Antibody Fv designs against a RelE/ParE family toxin

The target is a type II toxin-antitoxin system RelE/ParE family toxin from Pseudomonadota, or possibly one domain of it.

Target sequence: MKNFKFINKQSHKEFKTLPETIRIRFANDLNAICQNKAPFSKFKHLKESVGIGAIELIENGRPAFRTIYVAKFQNTVFILHSFTKTTNGVDKKAMAIAKKRYKLISLV

Starting heavy and light chains, each numbered sequentially: VH: QVQLQHSGGGLEQPGGSLRISCAASGFTSNDYAMSWVRQAPGKGLQWVSTIDELFGETHYADSVRGRFTVSRDTSKNMVYLQMNSLRVEDTALYYCVKITPENSFWGQGTLVTVSS VL: DIQMTQSPATLSVSPGETVTLSCRASQSVEDYLAWYRHKAGQAPMILVSGADDRESGAPARFSGSGYGTEFTLTITSLQSEDFAVYYCLQLSDLRFTFGQGTKVEVK

Co-folded model of the target and the binder:
């Protein structure tokens, strides 16, 4: 069973700022991922925009929500970025934040 | 407990070469990045180089790029800094460091002096 | 590279005073900001990580704040061992940059 870790305080704050129902759904997804099970929510691989092993959890709606994590490591699932989706296509700002934080995993 | 033990400092002429090293112990299996930081006499701290084993990358300050090479032998828990084309301004106390967002571990440093 | 600018360069103060040191980044470093105290002849000592998280070995009189590009370190009731040089360090990428340092000296 893996543990999850927020990459920094800001990523933790972003997750805590999600509406309660969304936060609970994504937390359940992350718990399943830590048990090497598939998430319950829809997801998308972000290999090109963030990095190998990066995955986006998806909660569609008005507004829509996202959480980006990396689960390729043996003991730890890293939560990189949680946000409200404000674009209809790729959210370039959110991907840039996640990509920068992805590189910082080597410091942890 | 993490320990960083330096070796290999000394005196060299401008244009010469020197290798300094750092024996690292007490690290866990998740220890992917190590760095070098230096302090010239009367100057502030200056980052020199980082080696990142997770993504297979090396990074250098502009002042040393092309002249210095950082490397690591994880089987021996050693970090090396090869310094070529040395200049007088490279004279400094060189620290091997492990810096994380939440903590840092510093060796005692090794002195490199470059003078005619 | 991200430039880190500290102010003031030198601060002359008496023991027991409260002081605030500033650090500015040329672009956002989020909360990837650490503060160090460096006394001559010793390795630098980390005081604050994550912009505002005081390290367990650091005295309670140290507190950090800030996010993005603007950061401060506050030292309340300055002690004799606090007369030293202070550095901020950004680690938002693997090309770390230190500020130039603030020297805190006795008035």
């Amino acid at each position: 069973m893996k543990n999850f870790k927020f990459i920094n305080k800001q990523s933790h704050k972003e997750f805590k700022t999600l509406p309660e129902t969304i936060r609970i759904r994504f937390a359940n997804d992350l718990n399943a991922i830590c048990q090497n099970k598939a998430p319950f929510s829809k997801f998308k691989h972000l290999k090109e925009s963030v990095g190998i092993g990066a995955i986006e959890l998806i909660e569609n709606g008005r507004p829509a929500f996202r959480t980006i994590y990396v689960a390729k490591f043996q003991n730890t699932v890293f939560i990189l970025h949680s946000f409200t989706k404000t674009t209809n296509g790729v959210d370039k700002k959110a991907m840039a934040i996640a990509k920068k934080r992805y590189k910082l995993i080597s410091l942890v | 407990q993490v320990q960083l033990q330096h070796s290999g400092g000394g005196l060299e002429q401008p244009g010469g070469s020197l290798r300094i090293s750092c024996a690292a112990s007490g690290f866990t299996s998740n220890d992917y990045a190590m760095s070098w930081v230096r302090q010239a006499p009367g100057k502030g701290l200056q980052w020199v180089s980082t080696i990142d084993e997770l993504f297979g990358e090396t990074h250098y300050a502009d002042s040393v790029r092309g002249r210095f090479t950082v490397s690591r032998d994880t089987s021996k828990n050693m970090v090396y800094l090869q310094m070529n084309s040395l200049r007088v301004e490279d004279t400094a106390l060189y620290y091997c460091v492990k810096i994380t967002p939440e903590n840092s571990f510093w060796g005692q440093g090794t002195l490199v002096t470059v003078s005619s | 590279d991200i430039q880190m600018t500290q102010s003031p360069a030198t601060l002359s103060v008496s023991p027991g005073e409260t002081v605030t040191l500033s650090c500015r980044a040329s672009q956002s470093v989020e909360d990837y900001l650490a503060w160090y105290r460096h006394k001559a002849g010793q390795a630098p000592m980390i005081l604050v990580s994550g912009a505002d998280d005081r390290e367990s070995g650091a005295p309670a009189r140290f507190s950090g704040s800030g996010y993005g590009t603007e950061f401060t370190l506050t030292i309340t009731s300055l002690q004799s061992e606090d007369f030293a040089v202070y550095y901020c360090l950004q680690l938002s990428d693997l090309r770390f940059t230190f500020g130039q340092g603030t020297k805190v000296e006795v008035k």

All structures and binding changes here are computed predictions, not laboratory measurements.

1. Problem: What do light p.Gly50Gln and p.Leu91Ile do to binding? Solution: They strengthen predicted binding, giving a new running best. In CDR-L3, Leu91 only grazes target Leu104 and Leu107, whereas Ile91 packs against Leu107, a natural hydrophobic partner. In CDR-L2, Gln50 brushes target Lys9 much as glycine does. Neither change can be credited alone.

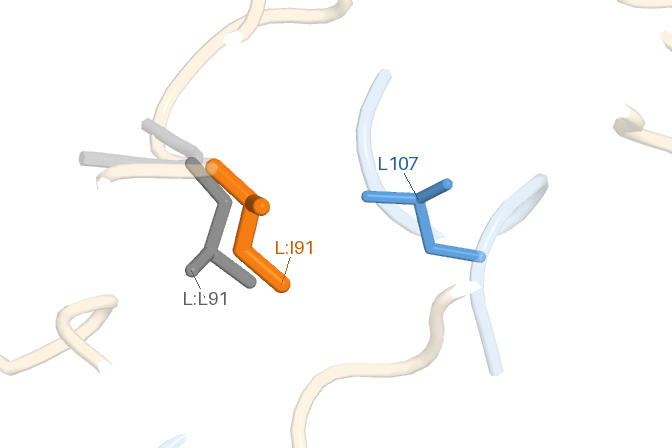
Light p.Leu91Ile beside target Leu107, with the old side chain gray, the new one orange and target residues blue. The close-ups each come from a single predicted structure, whose polar contacts are dashed; some don't hold up in repeat predictions, and the text doesn't count them.

2. Problem: Does light p.Tyr32Trp make this a weaker binder? Solution: No, a stronger one is predicted, and it becomes the running best. In CDR-L1, Tyr32 hydrogen-bonds to target Asn8 and rests against Asn8 and Leu104. Tryptophan gives up the bond but also reaches target Ile7, while light Asp31 gains a bond and packing with Asn8. Broader coverage may outweigh the loss of heavy Glu57's salt bridge to target Lys103.

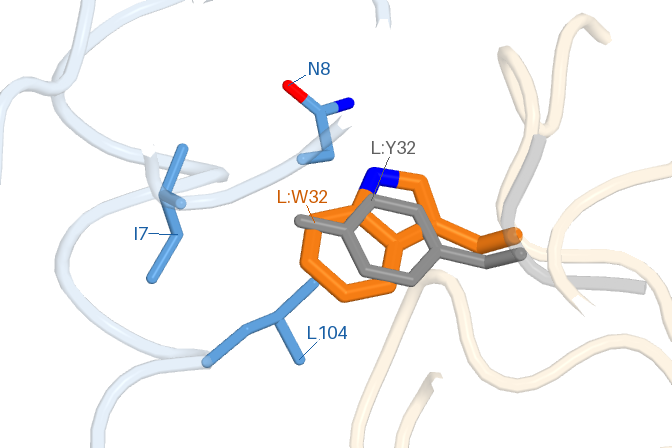
Light p.Tyr32Trp with target Ile7, Asn8 and Leu104.

3. Problem: Do light p.Asp31Asn and p.Ser92Thr damage binding? Solution: They do; predicted binding suffers badly, and the running best stands. Asp31 in CDR-L1 hydrogen-bonds to target Asn8 and the backbone of Lys9 and Gln10, while Ser92 in CDR-L3 only skims target Leu104. The new design has no reliable placement on the target. Removing a charge suited to backbone NH groups may be responsible, but the threonine could contribute.

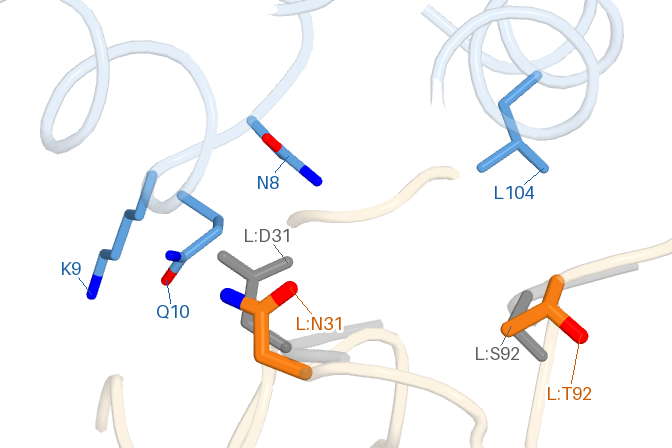
Light p.Asp31Asn and p.Ser92Thr with target Asn8, Lys9, Gln10 and Leu104.

4. Problem: What does heavy p.Ser29Thr do to binding? Solution: It weakens predicted binding and is dropped. Neither residue at this CDR-H1 position makes lasting contact with the target, and heavy Glu57 even regains its salt bridge to target Lys103. The contacts do not explain the decline.

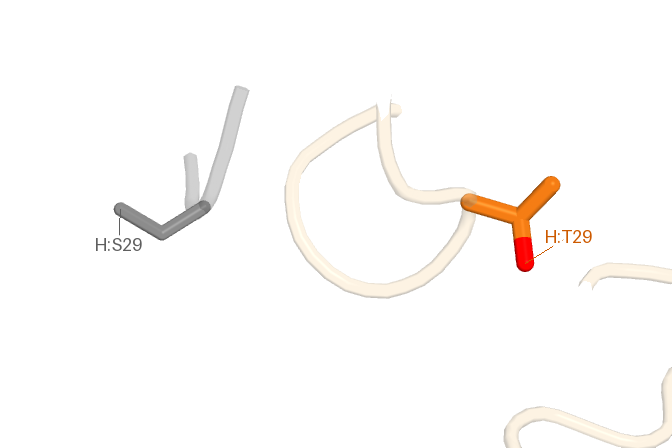
Heavy p.Ser29Thr, with the old binder laid onto the new pose and no target residue near enough to draw.

5. Problem: Do light p.Asp52Arg and p.Asp53Phe make this a weaker binder? Solution: Yes, far weaker in the prediction, so both are discarded. In the running best, both CDR-L2 aspartates form salt bridges with target Lys9. The changed antibody cannot be placed with confidence, plausibly because it loses both acids and brings a positive charge near the lysine.

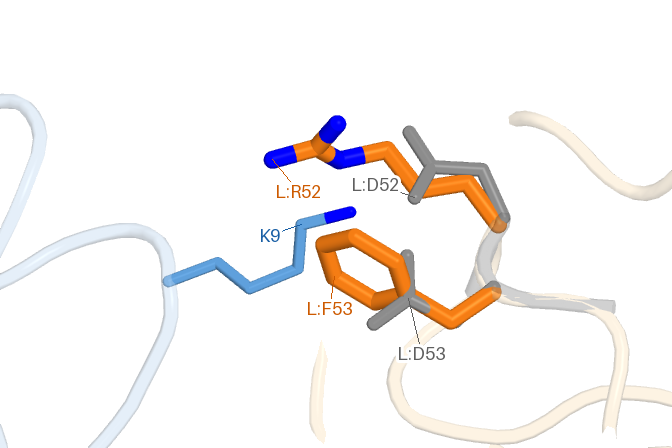
Light p.Asp52Arg and p.Asp53Phe, laid onto the earlier design's pose, with target Lys9.

6. Problem: Assess whether heavy p.Tyr32Leu damages binding. Solution: It does; predicted binding suffers, and tyrosine stays. Its ring, in CDR-H1, lies against target Ser106, which leucine hardly reaches. The shorter side chain probably covers this part of the target's last helix less well.

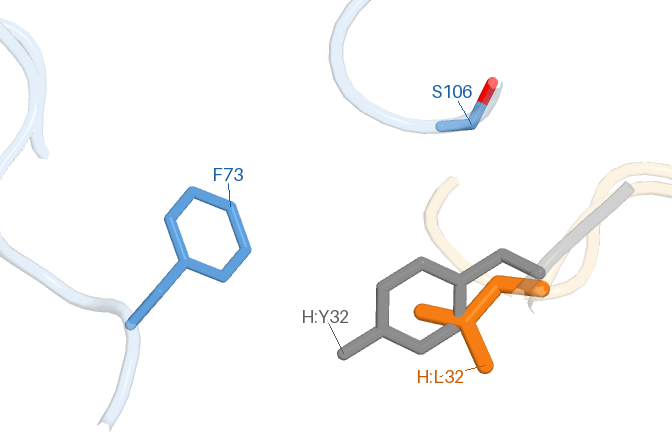
Heavy p.Tyr32Leu with target Phe73 and Ser106.

7. Problem: What does light p.Ile91Phe do to binding? Solution: It strengthens predicted binding and enters the running best. Yet where isoleucine packs against target Leu107, phenylalanine only grazes Leu104 and Leu107. Heavy Ala33 replaces heavy Phe55 against target Ser106, light Gln50 bonds to the backbone of target Lys9, and light Leu94 leaves target Leu104. The benefit may therefore be indirect, through resettling of the loops.

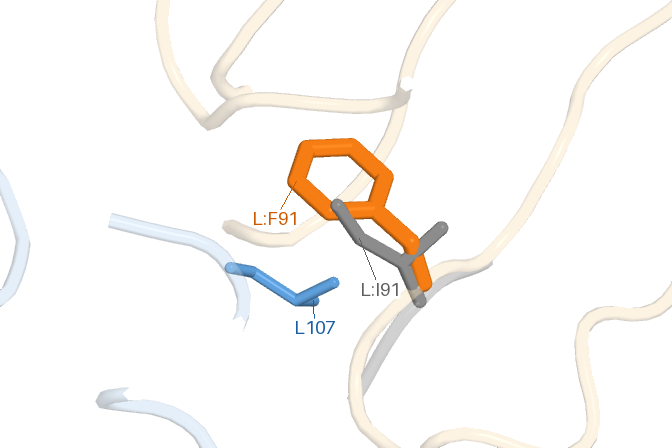
Light p.Ile91Phe beside target Leu107.

8. Problem: Does light p.Trp32Leu make this a weaker binder? Solution: Yes, much weaker by prediction, and tryptophan is kept. Leucine holds target Leu104 but loses Ile7 and Asn8, and light Asp31 stops packing against Asn8. Heavy Phe55 returns to target Ser106. A broad ring seems necessary to span the target's early loop and last helix.

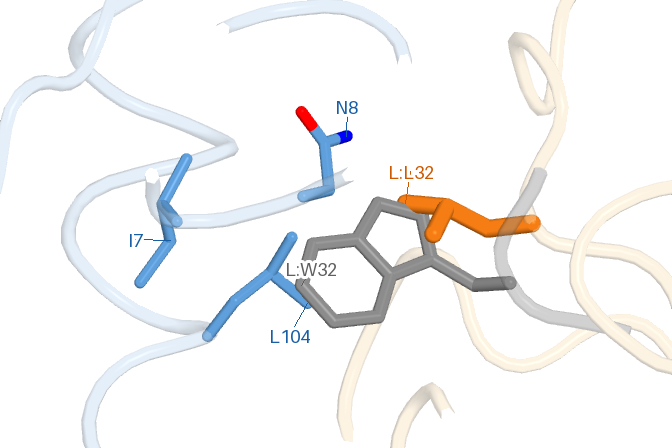
Light p.Trp32Leu with target Ile7, Asn8 and Leu104.

9. Problem: Does light p.Asp31Glu damage binding? Solution: It does; modelled binding declines, and aspartate stays. Glutamate keeps the bonds to target Asn8 and the Lys9 and Gln10 backbone, adding packing against Lys9. However, light Asp53 stops packing against that lysine, and light Gln50 now bonds to it through its own backbone instead of its side chain. The extra methylene may disturb a closely fitted network.

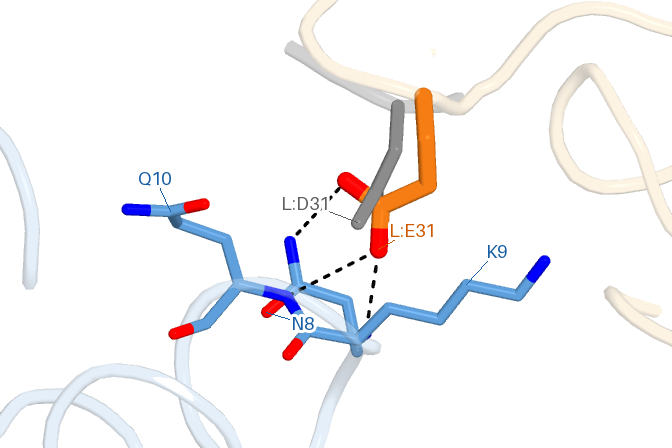
Light p.Asp31Glu with target Asn8, Lys9 and Gln10.

10. Problem: What do heavy p.Phe55Tyr and light p.Phe91Leu do to binding? Solution: They greatly weaken predicted binding, and neither is kept. In CDR-H2, Tyr55 retains phenylalanine's packing against target Tyr102 and Lys103, adding Ser106 and a bond to the Tyr102 backbone. Light Leu91 sits closer against target Leu107, while heavy Ala33 loses target Ser106. These contacts hardly explain such a fall, though giving up Phe91 may matter, given design 7.

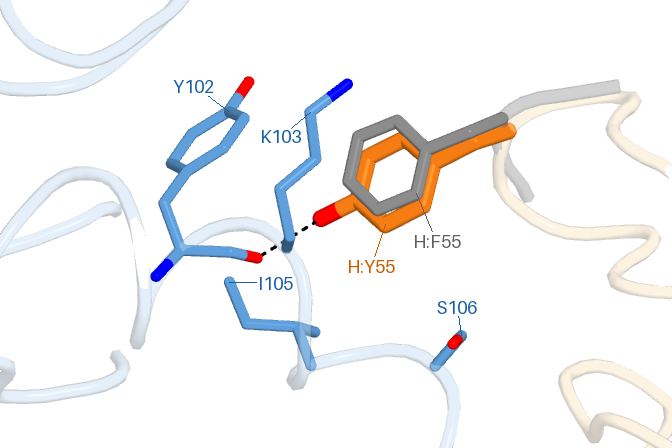
Heavy p.Phe55Tyr with target Tyr102, Lys103, Ile105 and Ser106.

11. Problem: Do heavy p.Asp52Asn and p.Thr100Lys make this a weaker binder? Solution: Yes, weaker in the model, so the running best stands. Asn52 in CDR-H2 keeps the hydrogen bond to target Ser106, and Lys100 in CDR-H3, like threonine, only brushes target Leu107. Heavy Ala33 loses Ser106, and heavy Glu102 loses its salt bridge to target Lys5. Together the changes add positive charge, which may suit this lysine-rich target poorly.

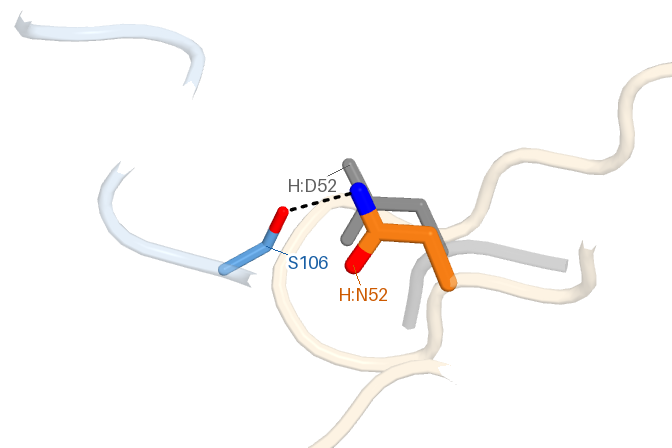
Heavy p.Asp52Asn beside target Ser106.

12. Problem: Assess whether heavy p.Pro101Leu and light p.Trp32Phe damage binding. Solution: They don't; predicted binding improves, and both join the running best. In CDR-H3, proline packs only against target Val108. Leucine adds Ile7 and Leu107 and, having the backbone NH that proline lacks, can form the backbone-to-backbone bond now seen with Leu107. Light Phe32 keeps target Asn8 and Leu104, trading Ile7 for Arg101. Light Gln50 gains packing against Asn8, while light Asp53 loses its salt bridge to target Lys9. Leucine may compensate for the smaller ring at Ile7, but their contributions cannot be separated.

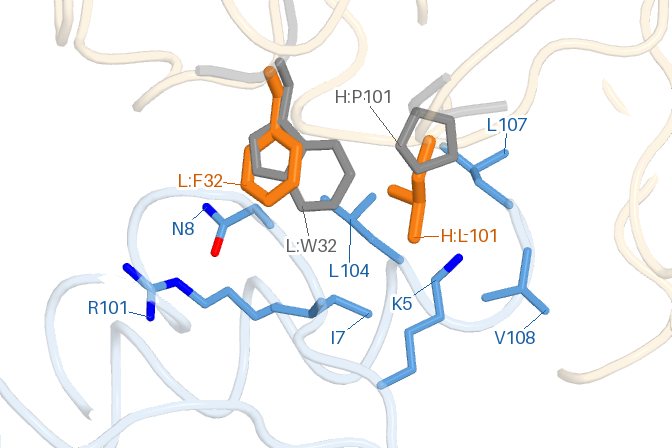
Heavy p.Pro101Leu and light p.Trp32Phe with target Lys5, Ile7, Asn8, Arg101, Leu104, Leu107 and Val108.

13. Problem: What do light p.Asp31Thr and p.Phe32Ser do to binding? Solution: They weaken predicted binding and are set aside. Threonine loses aspartate's hydrogen bonds and only skims target Asn8 and Lys9, while serine retains just a slight touch on target Leu104. Light Gln50 loses its hold on Asn8 and Lys9, and heavy Glu102 its bridge to target Lys5. Gains elsewhere, including light Asp53's restored salt bridge, apparently cannot replace the acid and ring.

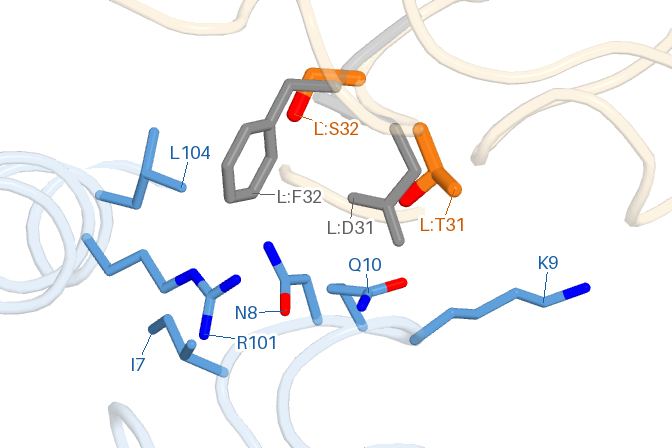
Light p.Asp31Thr and p.Phe32Ser with target Ile7, Asn8, Lys9, Gln10, Arg101 and Leu104.

14. Problem: Do heavy p.Asp52Gly and light p.Asp53Asn make this a weaker binder? Solution: Yes, weaker binding is predicted, and both aspartates stay. Glycine has no side chain to bond with target Ser106. Light Asn53 still packs against target Lys9 and adds a hydrogen bond. The lost Ser106 bond or the removal of two negative charges could be responsible.

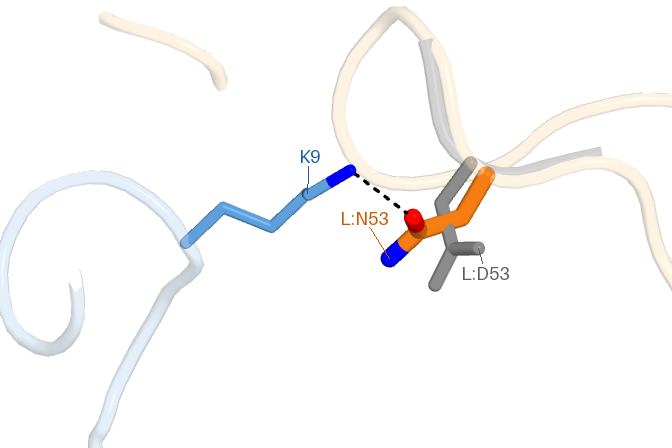
Light p.Asp53Asn beside target Lys9.

15. Problem: Do heavy p.Asn30Met and p.Leu101Trp damage binding? Solution: They don't; predicted binding is about the same, and the running best stands. In CDR-H1, asparagine only grazes target Val108, whereas methionine packs against Phe73, Phe78 and Val108. Trp101 keeps leucine's contacts, adds target Lys5, Phe78, Leu104 and Ile105, and bonds to the Leu104 backbone. Heavy Thr100 also reaches Val108. Why this broader contact brings no gain is unclear.

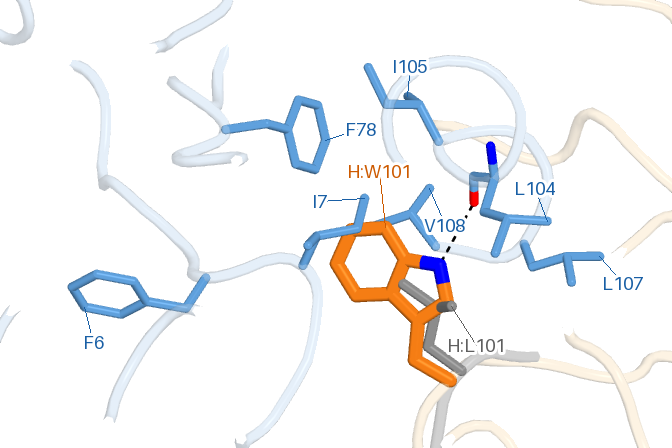
Heavy p.Leu101Trp with target Phe6, Ile7, Phe78, Leu104, Ile105, Leu107 and Val108.

Design 12 is best overall, with a confidently modelled interface and far better predicted binding than the start. It carries heavy p.Pro101Leu and light p.Tyr32Phe, p.Gly50Gln and p.Leu91Phe.

Final sequences: VH: QVQLQHSGGGLEQPGGSLRISCAASGFTSNDYAMSWVRQAPGKGLQWVSTIDELFGETHYADSVRGRFTVSRDTSKNMVYLQMNSLRVEDTALYYCVKITLENSFWGQGTLVTVSS VL: DIQMTQSPATLSVSPGETVTLSCRASQSVEDFLAWYRHKAGQAPMILVSQADDRESGAPARFSGSGYGTEFTLTITSLQSEDFAVYYCLQFSDLRFTFGQGTKVEVK

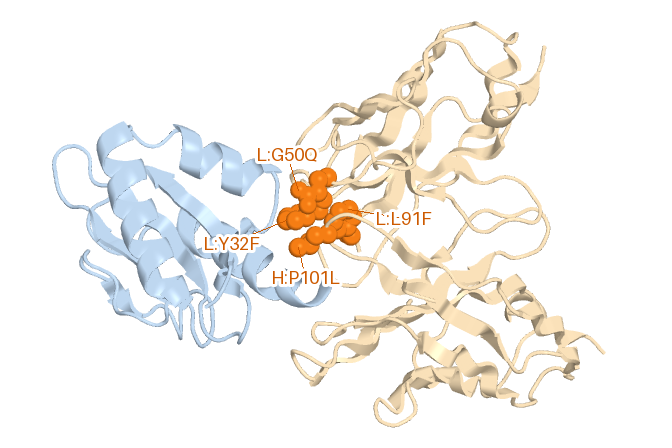
The final complex, with the target pale blue, the binder pale orange and side chains that differ from the start as orange spheres.

Around target Asn8, Lys9 and Gln10, the predictions favor a short acid at light 31 and an aromatic ring at light 32 that also reaches target Leu104. Light Gln50, Asp52 and Asp53 surround Lys9, while light Glu30 and heavy Glu102 pair with target Arg101 and Lys5.

Along the target's last helix, they favor hydrophobic cover for Leu107 from heavy Leu101 and light Phe91, Leu94 and Phe96, with heavy 101 also supplying a backbone bond. Target Ser106 is served by heavy Tyr32's ring and heavy Asp52's hydrogen bond, with heavy Leu54 and Phe55 covering the neighboring helix surface.

The predictions argue against leucine at position 32 of either chain, glutamate at light 31 and threonine at heavy 29. Removing interface acids or adding positive charge also looks unfavorable, though those changes come only in pairs. Extra contacts alone do not reliably improve predicted binding.